The target is a YokU family protein from Bacillaceae.

Target sequence: MNRSVNKDITCEWCGGKAFEGEGTVYWELPDGSRAIEITATPTVICKECEMAYQSDNVTKEIEDQLFLVDKKKIGSSISFKELMEVLDC

Starting minibinder sequence: SAFIRRHIRLVRQAYQYVLSLYMNIMSSSKPSKKLIRKFKKFYNKGMSMIDFLLKITSSRKNRMFLRRAKMKLKRMLAEVEAKN

A model of the two together, with the target as the first chain:
């Protein structure tokens, strides 16, 4: 019938039509020492204003994980799924 | 207030997006004009929102965050302009 469609969302910035996709984002470590590249991150992408951002839930997941993990276990680039799989000490 | 908390969230989103565009520009030997234009667009939107919030919030935590974000955004723009 129809193709599988990403979930439709209202853009928090412009109120226009947005969808969930994946993006590469750069995230500063909590100590501010460096930024890491997080690939394949769930990302809200707006078709109207061209903004891309992470939902509050995804932001919290990233920040909580980066706070808990041993930063030596993360290189300069990691996928979102791999980041969530890094174990605490 | 809810209004201020919502706009602080928007500033955080703008900051992260501008940072990602900045990193893409700085890692490219010849960043596209479209990429640089998008960086400047959201830099300006983020800066305008920061300046507005600084006029209306008295929260030390919010002001500290906003000033720090503003300083970092300005540094990113300076580096982008120096490269290009």
């Amino acid at each position: 019938m129809n193709r599988s469609v990403n979930k439709d969302i209202t853009c928090e910035w412009c109120g226009g039509k947005a969808f969930e996709g994946e993006g590469t984002v750069y995230w500063e470590l909590p100590d501010g020492s460096r930024a890491i590249e997080i690939t394949a991150t769930p990302t809200v992408i707006c078709k109207e204003c061209e903004m891309a951002y992470q939902s509050d839930n995804v932001t919290k997941e990233i920040e909580d994980q980066l706070f808990l993990v041993d930063k030596k276990k993360i290189g300069s680039s990691i996928s979102f799924k791999e980041l969530m799989e890094v174990l605490d000490c | 207030s809810a209004f201020i908390r919502r706009h602080i969230r928007l500033v955080r989103q703008a900051y992260q997006y501008v940072l990602s565009l900045y990193m893409n520009i700085m890692s490219s030997s010849k960043p596209s004009k479209k990429l640089i234009r998008k960086f400047k667009k959201f830099y300006n939107k983020g800066m305008s929102m920061i300046d507005f919030l600084l006029k209306i919030t008295s929260s030390r935590k919010n002001r500290m965050f906003l000033r720090r974000a503003k300083m970092k955004l300005k540094r990113m723009l300076a580096e982008v302009e120096a490269k290009n």

Every structure and every effect on binding described here is a computational prediction, not a measurement.

The first variant changes binder Arg9 to Ala and Tyr17 to Asn, both in helix 1. Next to the starting design, the initial reference, it is predicted to bind worse. Alanine gives up salt bridges to target Glu12 and Asp56. Asparagine still meets target Met51, but loses tyrosine's contact with Ala52 and its hydrogen bond to the Glu50 backbone. Either loss could be responsible, and neither replacement is kept.

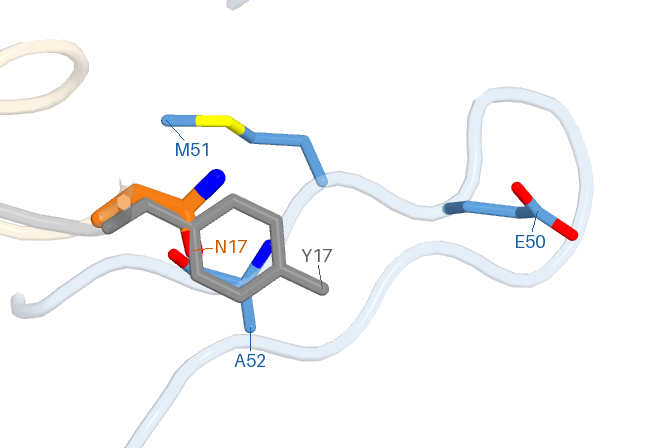
Binder Tyr17 to Asn, with the old side chain gray, the new one orange, and target Glu50, Met51 and Ala52 blue. Throughout, dashed lines are the polar contacts of just the one model drawn; only those that persist from model to model count as bonds in the text.

With Leu10 to Met in helix 1 and Lys45 to Arg in helix 2, the predicted grip is about as tight as before. Methionine keeps contact with target Trp13 but not Glu12, arginine only grazes Trp13, and binder Leu19 leaves target Glu28. These losses appear tolerable, and the reference stands.

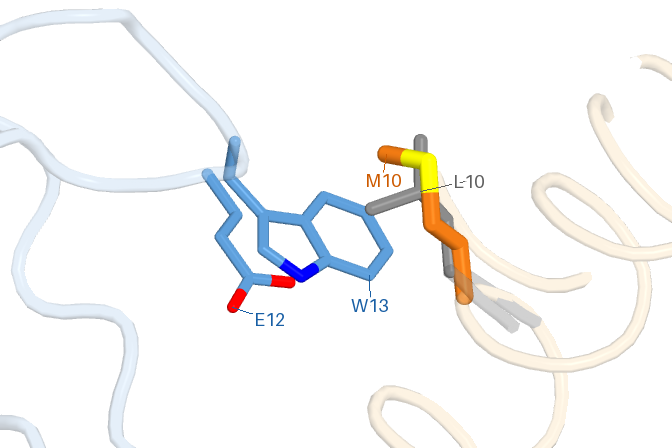
Binder Leu10 to Met, beside target Glu12 and Trp13.

Changing Arg12 to Lys and Ser27 to Asn, both in helix 1, looks like an improvement in predicted binding. Position 12 makes no steady contact before or after. Asparagine, longer than serine, gains a hydrogen bond to target Tyr26, a plausible but unisolated cause. This variant becomes the reference.

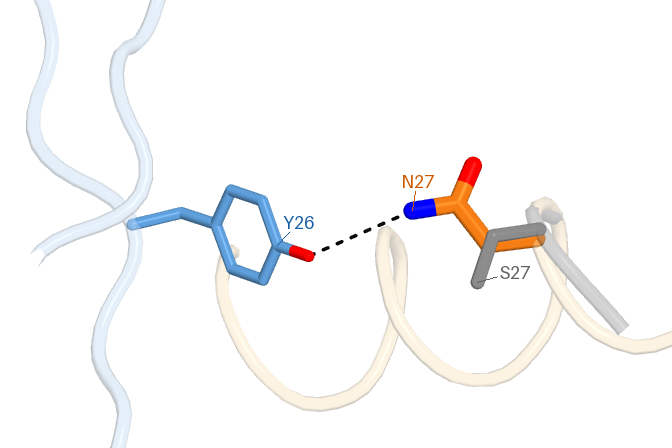
Binder Ser27 to Asn, beside target Tyr26.

Leu19 to Phe in helix 1, with Phe42 to Trp in helix 2, amounts to a predicted upgrade. Phe19 retains target Tyr26 and Glu28 and adds Ala35, while Trp42 retains target Met51 and exchanges Glu50 for Trp13 and Cys49. Binder Gln16 also gains a hydrogen bond to the target Tyr26 backbone. These gains seem to outweigh the loss of binder Lys41's links to target Cys49 and Glu50 and binder Lys45's contact with Trp13. Both replacements are carried forward.

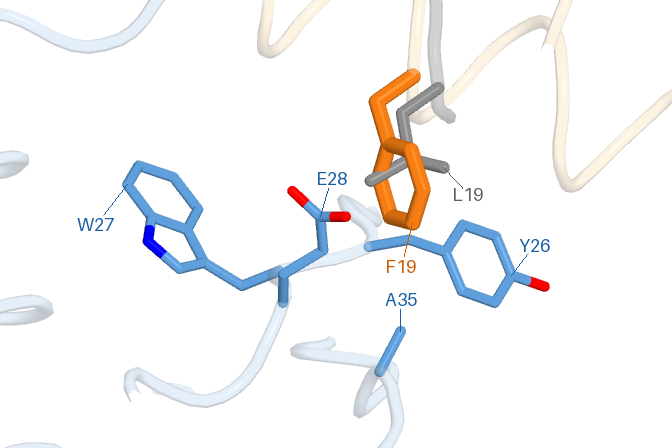
Binder Leu19 to Phe, among target Tyr26, Trp27, Glu28 and Ala35.

For Gln16 to Asp with Phe19 to Tyr, both in helix 1, the prediction is greatly impaired binding. Tyrosine keeps phenylalanine's partners, but the short, charged aspartate loses the bond to the target Tyr26 backbone and scarcely reaches Trp27, making it the likelier cause. New links from binder Lys12 to target Glu63 and from the binder Leu10 backbone to target Trp13 do not compensate. Both replacements are dropped.

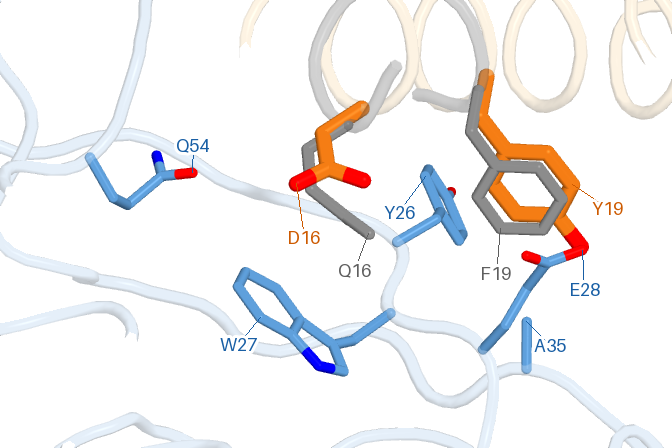
Binder Gln16 to Asp and Phe19 to Tyr, with target Tyr26, Trp27, Glu28, Ala35 and Gln54.

Next to the reference, a variant with Ser20 to Ile in helix 1 and Trp42 to Val is predicted to bind worse. Isoleucine lies against target Val25 and Tyr26 but lacks serine's hydroxyl for bonding to the Tyr26 backbone. The small valine retains only target Met51. The hydrogen bonds of binder Tyr17 and Asn27 also disappear, and the reference is unchanged.

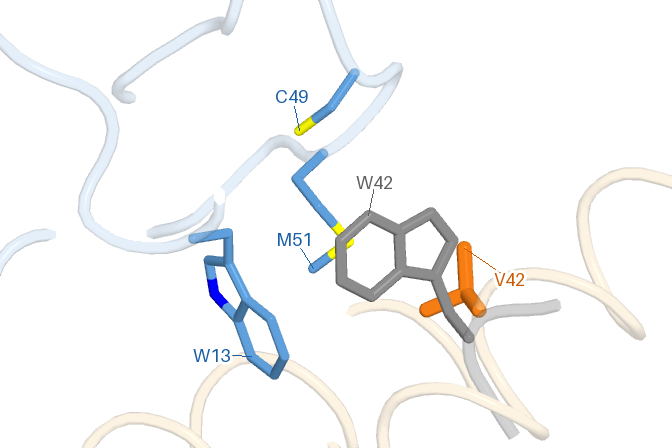
Binder Trp42 to Val, facing target Trp13, Cys49 and Met51.

With Arg9 to Tyr and Phe19 to Leu, the modelled grip is looser. Tyrosine trades the salt bridge to target Glu12 for backbone hydrogen bonds at Gln54 and Asp56 and contact with Ser55. Leucine holds only target Tyr26, which loses its bond to binder Asn27. Despite a new salt bridge from binder Lys12 to target Glu63, the exchange appears unfavorable and is not kept.

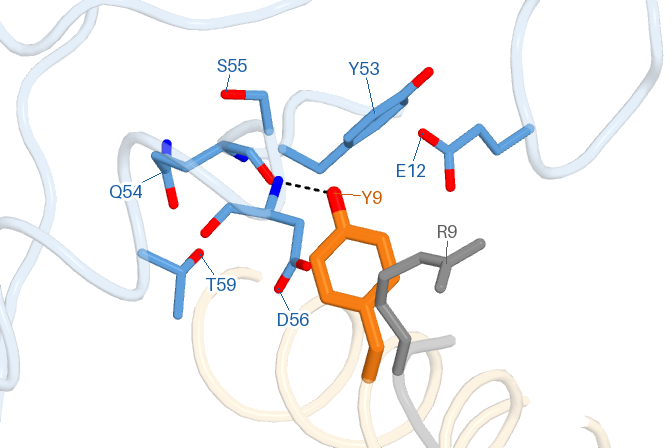
Binder Arg9 to Tyr, near target Glu12, Gln54, Ser55 and Asp56.

Gln16 to Arg with Asn27 to Trp looks like a step backward in predicted binding. Arginine stays against target Trp27 and pairs with Glu63, but forfeits the Tyr26 backbone bond. The bulky tryptophan loses asparagine's bond to target Tyr26 and finds no steady partner. The salt bridge apparently cannot repay these losses, and the reference remains.

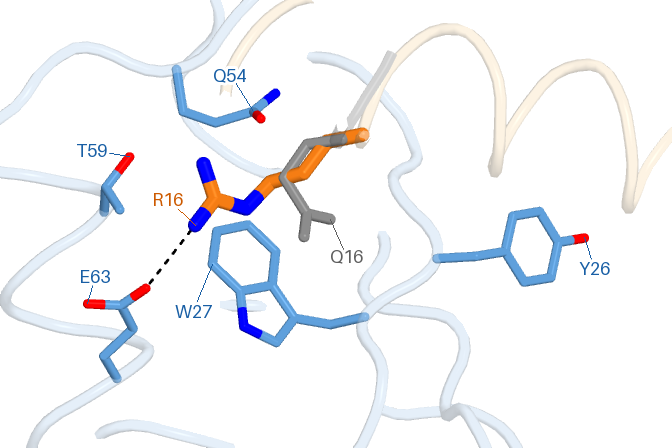
Binder Gln16 to Arg, near target Tyr26, Trp27 and Glu63.

Phe19 to Leu, with Asn62 to Asp in helix 3, counts as a predicted downgrade and is discarded. Position 62 has no steady target contact in either form, so this comes close to isolating position 19. Leucine keeps target Tyr26 and Glu28 but misses Ala35, suggesting that the aromatic ring's reach matters.

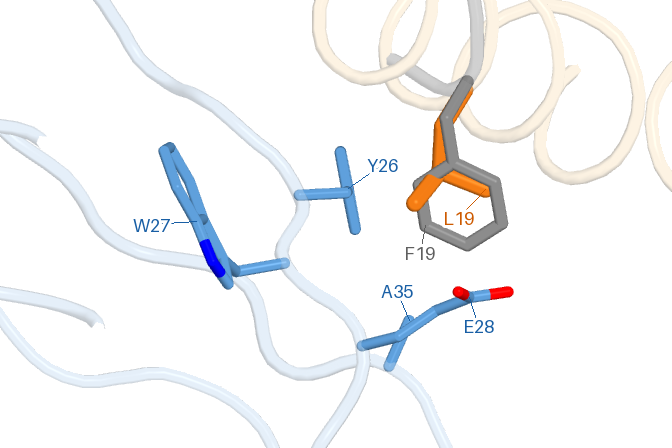
Binder Phe19 to Leu, among target Tyr26, Trp27, Glu28 and Ala35.

For Tyr15 to Arg with Gln16 to Ala, neighbors in helix 1, the computed result is impaired binding. Tyrosine's packing and hydrogen bond with target Glu28 vanish, as do glutamine's contacts with Tyr26 and Trp27. Neither newcomer engages the target steadily, although arginine's charge complements Glu28. The variant is set aside.

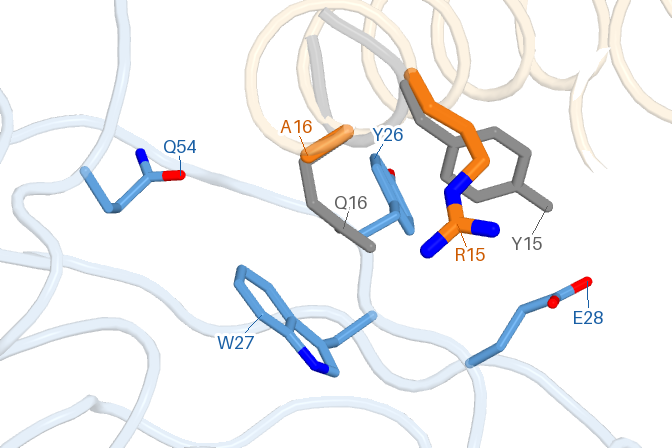
Binder Tyr15 to Arg and Gln16 to Ala, with target Tyr26, Trp27, Glu28 and Gln54.

Compared with the reference, the variant carrying Leu10 to Tyr and, in helix 2, Lys41 to Met is expected to bind worse. Tyrosine keeps target Trp13 and adds Glu12, while methionine loses only a glancing contact with Cys49. The contacts do not explain the decline, and neither replacement is retained.

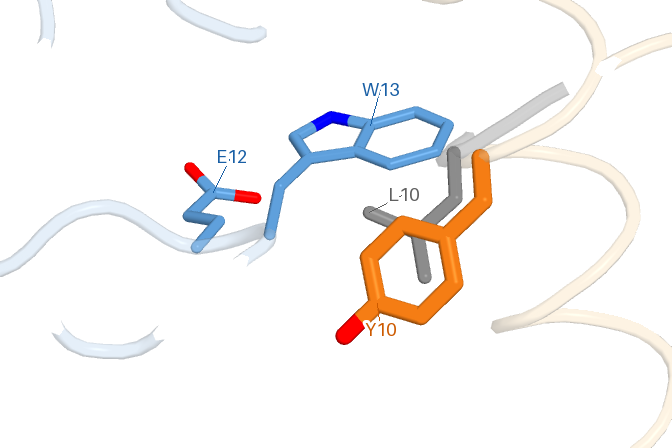
Binder Leu10 to Tyr, beside target Glu12 and Trp13.

With Phe19 to Leu and Ser20 to Pro, the predicted grip is far looser. Leucine loses target Glu28 and Ala35. Proline touches target Tyr26, but that residue's hydrogen bonds with binder positions 16, 20 and 27 are all gone. Lacking a backbone amide hydrogen, proline may distort helix 1 and so unsettle its neighbors. The reference stands.

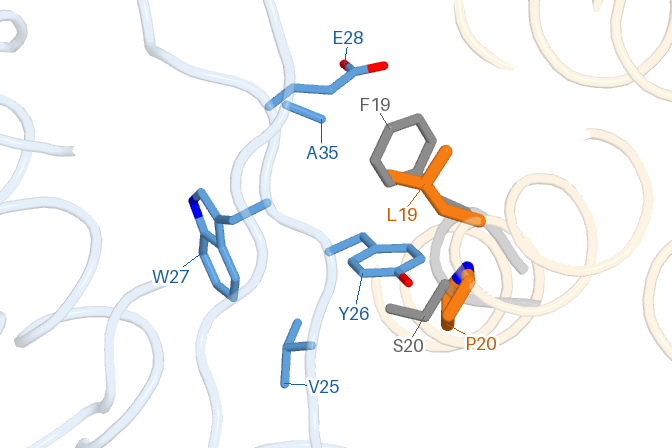
Binder Phe19 to Leu and Ser20 to Pro, with target Val25, Tyr26, Trp27, Glu28 and Ala35.

Gln16 to Arg with Tyr17 to Leu looks like an even trade in the prediction. Arginine again swaps the target Tyr26 backbone bond for a salt bridge to Glu63, and leucine keeps Met51 but loses Glu50 and Ala52. Binder Lys41 regains its bond to the target Cys49 backbone. The gains may balance the losses, but the variant is not adopted.

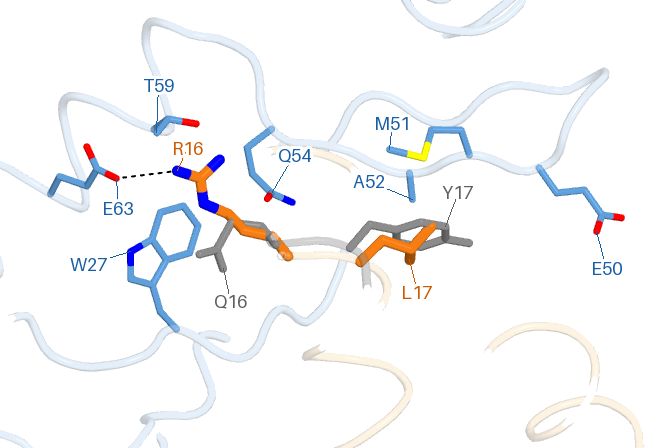
Binder Gln16 to Arg and Tyr17 to Leu, near target Trp27, Glu50, Met51, Ala52 and Glu63.

Lys38 to Ile with Met49 to Leu, both in helix 2, amounts to a predicted upgrade. Isoleucine rests against target Glu50, and binder Arg37 takes over lysine's salt bridge to it. Leucine preserves the contact with target Trp13, while binder Lys41 and Trp42 gain hydrogen bonds to the target Cys49 backbone. Helix 2 may sit more favorably, though neither replacement can be credited alone. This becomes the reference.

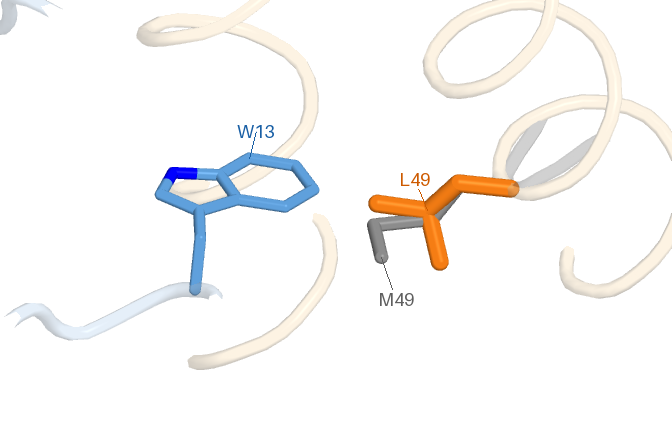
Binder Met49 to Leu, against target Trp13.

For Ser20 to Val with Trp42 to Glu, the prediction is severely impaired binding, and the variant is dropped. No reliable bound arrangement emerges, so new contacts cannot be read. Plausibly, valine removes the hydroxyl that bonds to target Tyr26, while glutamate replaces a broad ring with a negative charge near nonpolar target Trp13 and Met51 and acidic Glu50.

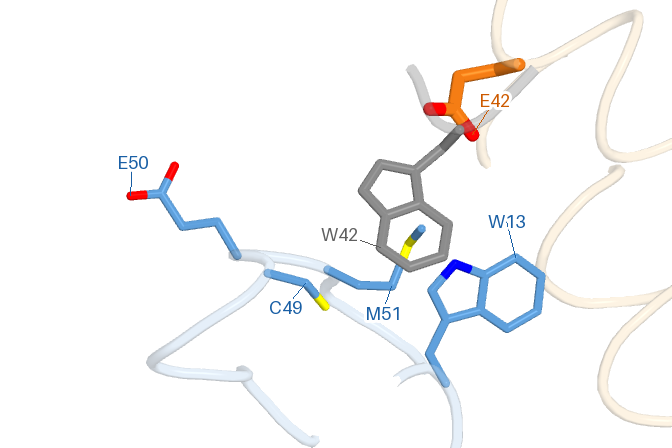
Binder Trp42 to Glu, with target Trp13, Cys49, Glu50 and Met51.

Set beside the reference, the variant with Leu10 to Thr and, in helix 2, Arg37 to Tyr is predicted to bind worse. Threonine still touches target Trp13, but neutral tyrosine loses the salt bridge to Glu50. Although binder Lys34 takes over that pairing, the packing of binder Ile38 and Leu49 and the hydrogen bond from Trp42 disappear, suggesting a shift in helix 2. The reference is retained.

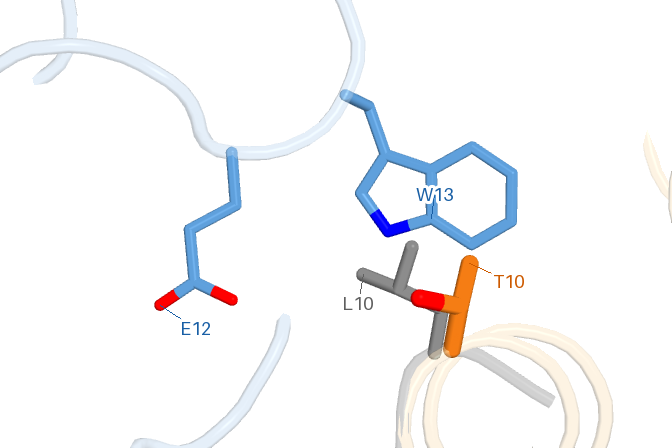
Binder Leu10 to Thr, beside target Glu12 and Trp13.

With Lys30 to Arg in a loop and Lys61 to Glu in helix 3, the computed grip is essentially unchanged. Neither position contacts the target steadily before or after, which probably explains why even a charge reversal is tolerated. Neither replacement is carried forward.

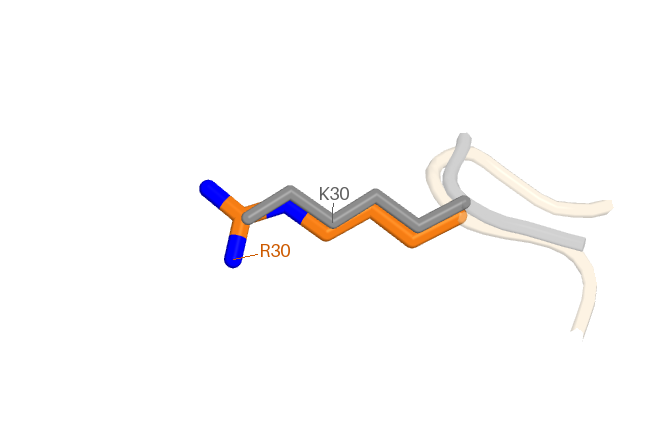
Binder Lys30 to Arg, with no target residue close enough to be drawn.

Gln16 to Tyr with Arg37 to Ala looks like a step backward in modelled binding. Tyrosine keeps target Trp27 but loses the Tyr26 backbone bond, and alanine cannot pair with Glu50. Binder Ile38's packing and Trp42's hydrogen bond again vanish along with Arg37. New contacts from binder Lys12 and Phe19 to target Glu63 and Trp27, respectively, appear insufficient, and the reference stands.

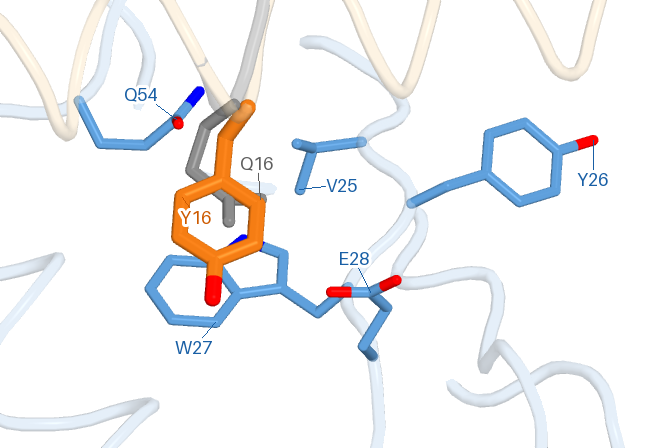
Binder Gln16 to Tyr, among target Val25, Tyr26, Trp27, Glu28 and Gln54.

The best design overall therefore carries Arg12 to Lys, Leu19 to Phe, Ser27 to Asn, Lys38 to Ile, Phe42 to Trp and Met49 to Leu. It is predicted to bind far better than the starting design, with a confidently modelled interface.

Final sequence: SAFIRRHIRLVKQAYQYVFSLYMNIMNSSKPSKKLIRIFKKWYNKGMSLIDFLLKITSSRKNRMFLRRAKMKLKRMLAEVEAKN

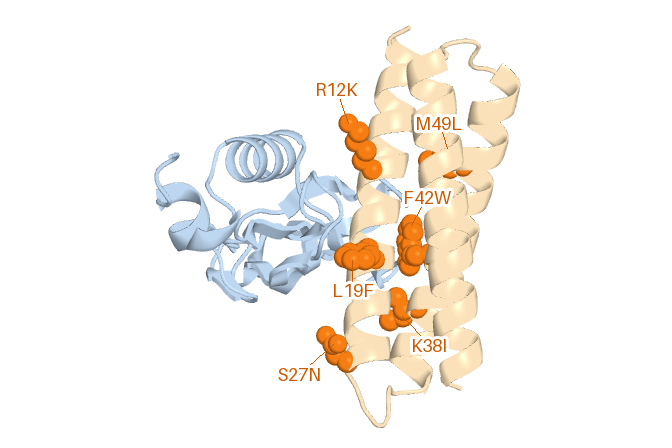
The final complex, with the target pale blue, the binder pale orange, and side chains that differ from the start as orange spheres.

The predictions favor a binder whose first helix meets the target strand from Tyr26 to Glu28 with both hydrogen bonds and broad side chains. Binder Gln16 and Ser20 supply neutral polar groups for the Tyr26 backbone, Met23 lies against that residue, and binder Tyr15 and Lys72 engage target Glu28. An aromatic ring at binder position 19, reaching target Ala35, is the best-supported single preference, while the others rest on paired replacements. Binder Asn27 is less certain, since its hydrogen bond is not among the final contacts.

Around target Trp13 and Cys49 to Ala52, the predictions favor nonpolar binder residues at positions 10, 14, 38 and 49, and large rings that also form hydrogen bonds, as Tyr17 and Trp42 do. Binder Gln13 and Lys41 add hydrogen bonds, and binder Arg9 and Arg37 supply positive charges for target Asp56 and Glu50, respectively. The predictions disfavor variants that remove those arginines, shrink position 19 or 42, or give up position 16's backbone bond, although arginine there is tolerated alongside Leu17. The largest predicted losses come in variants with an acid at binder position 16 or 42, or proline at position 20.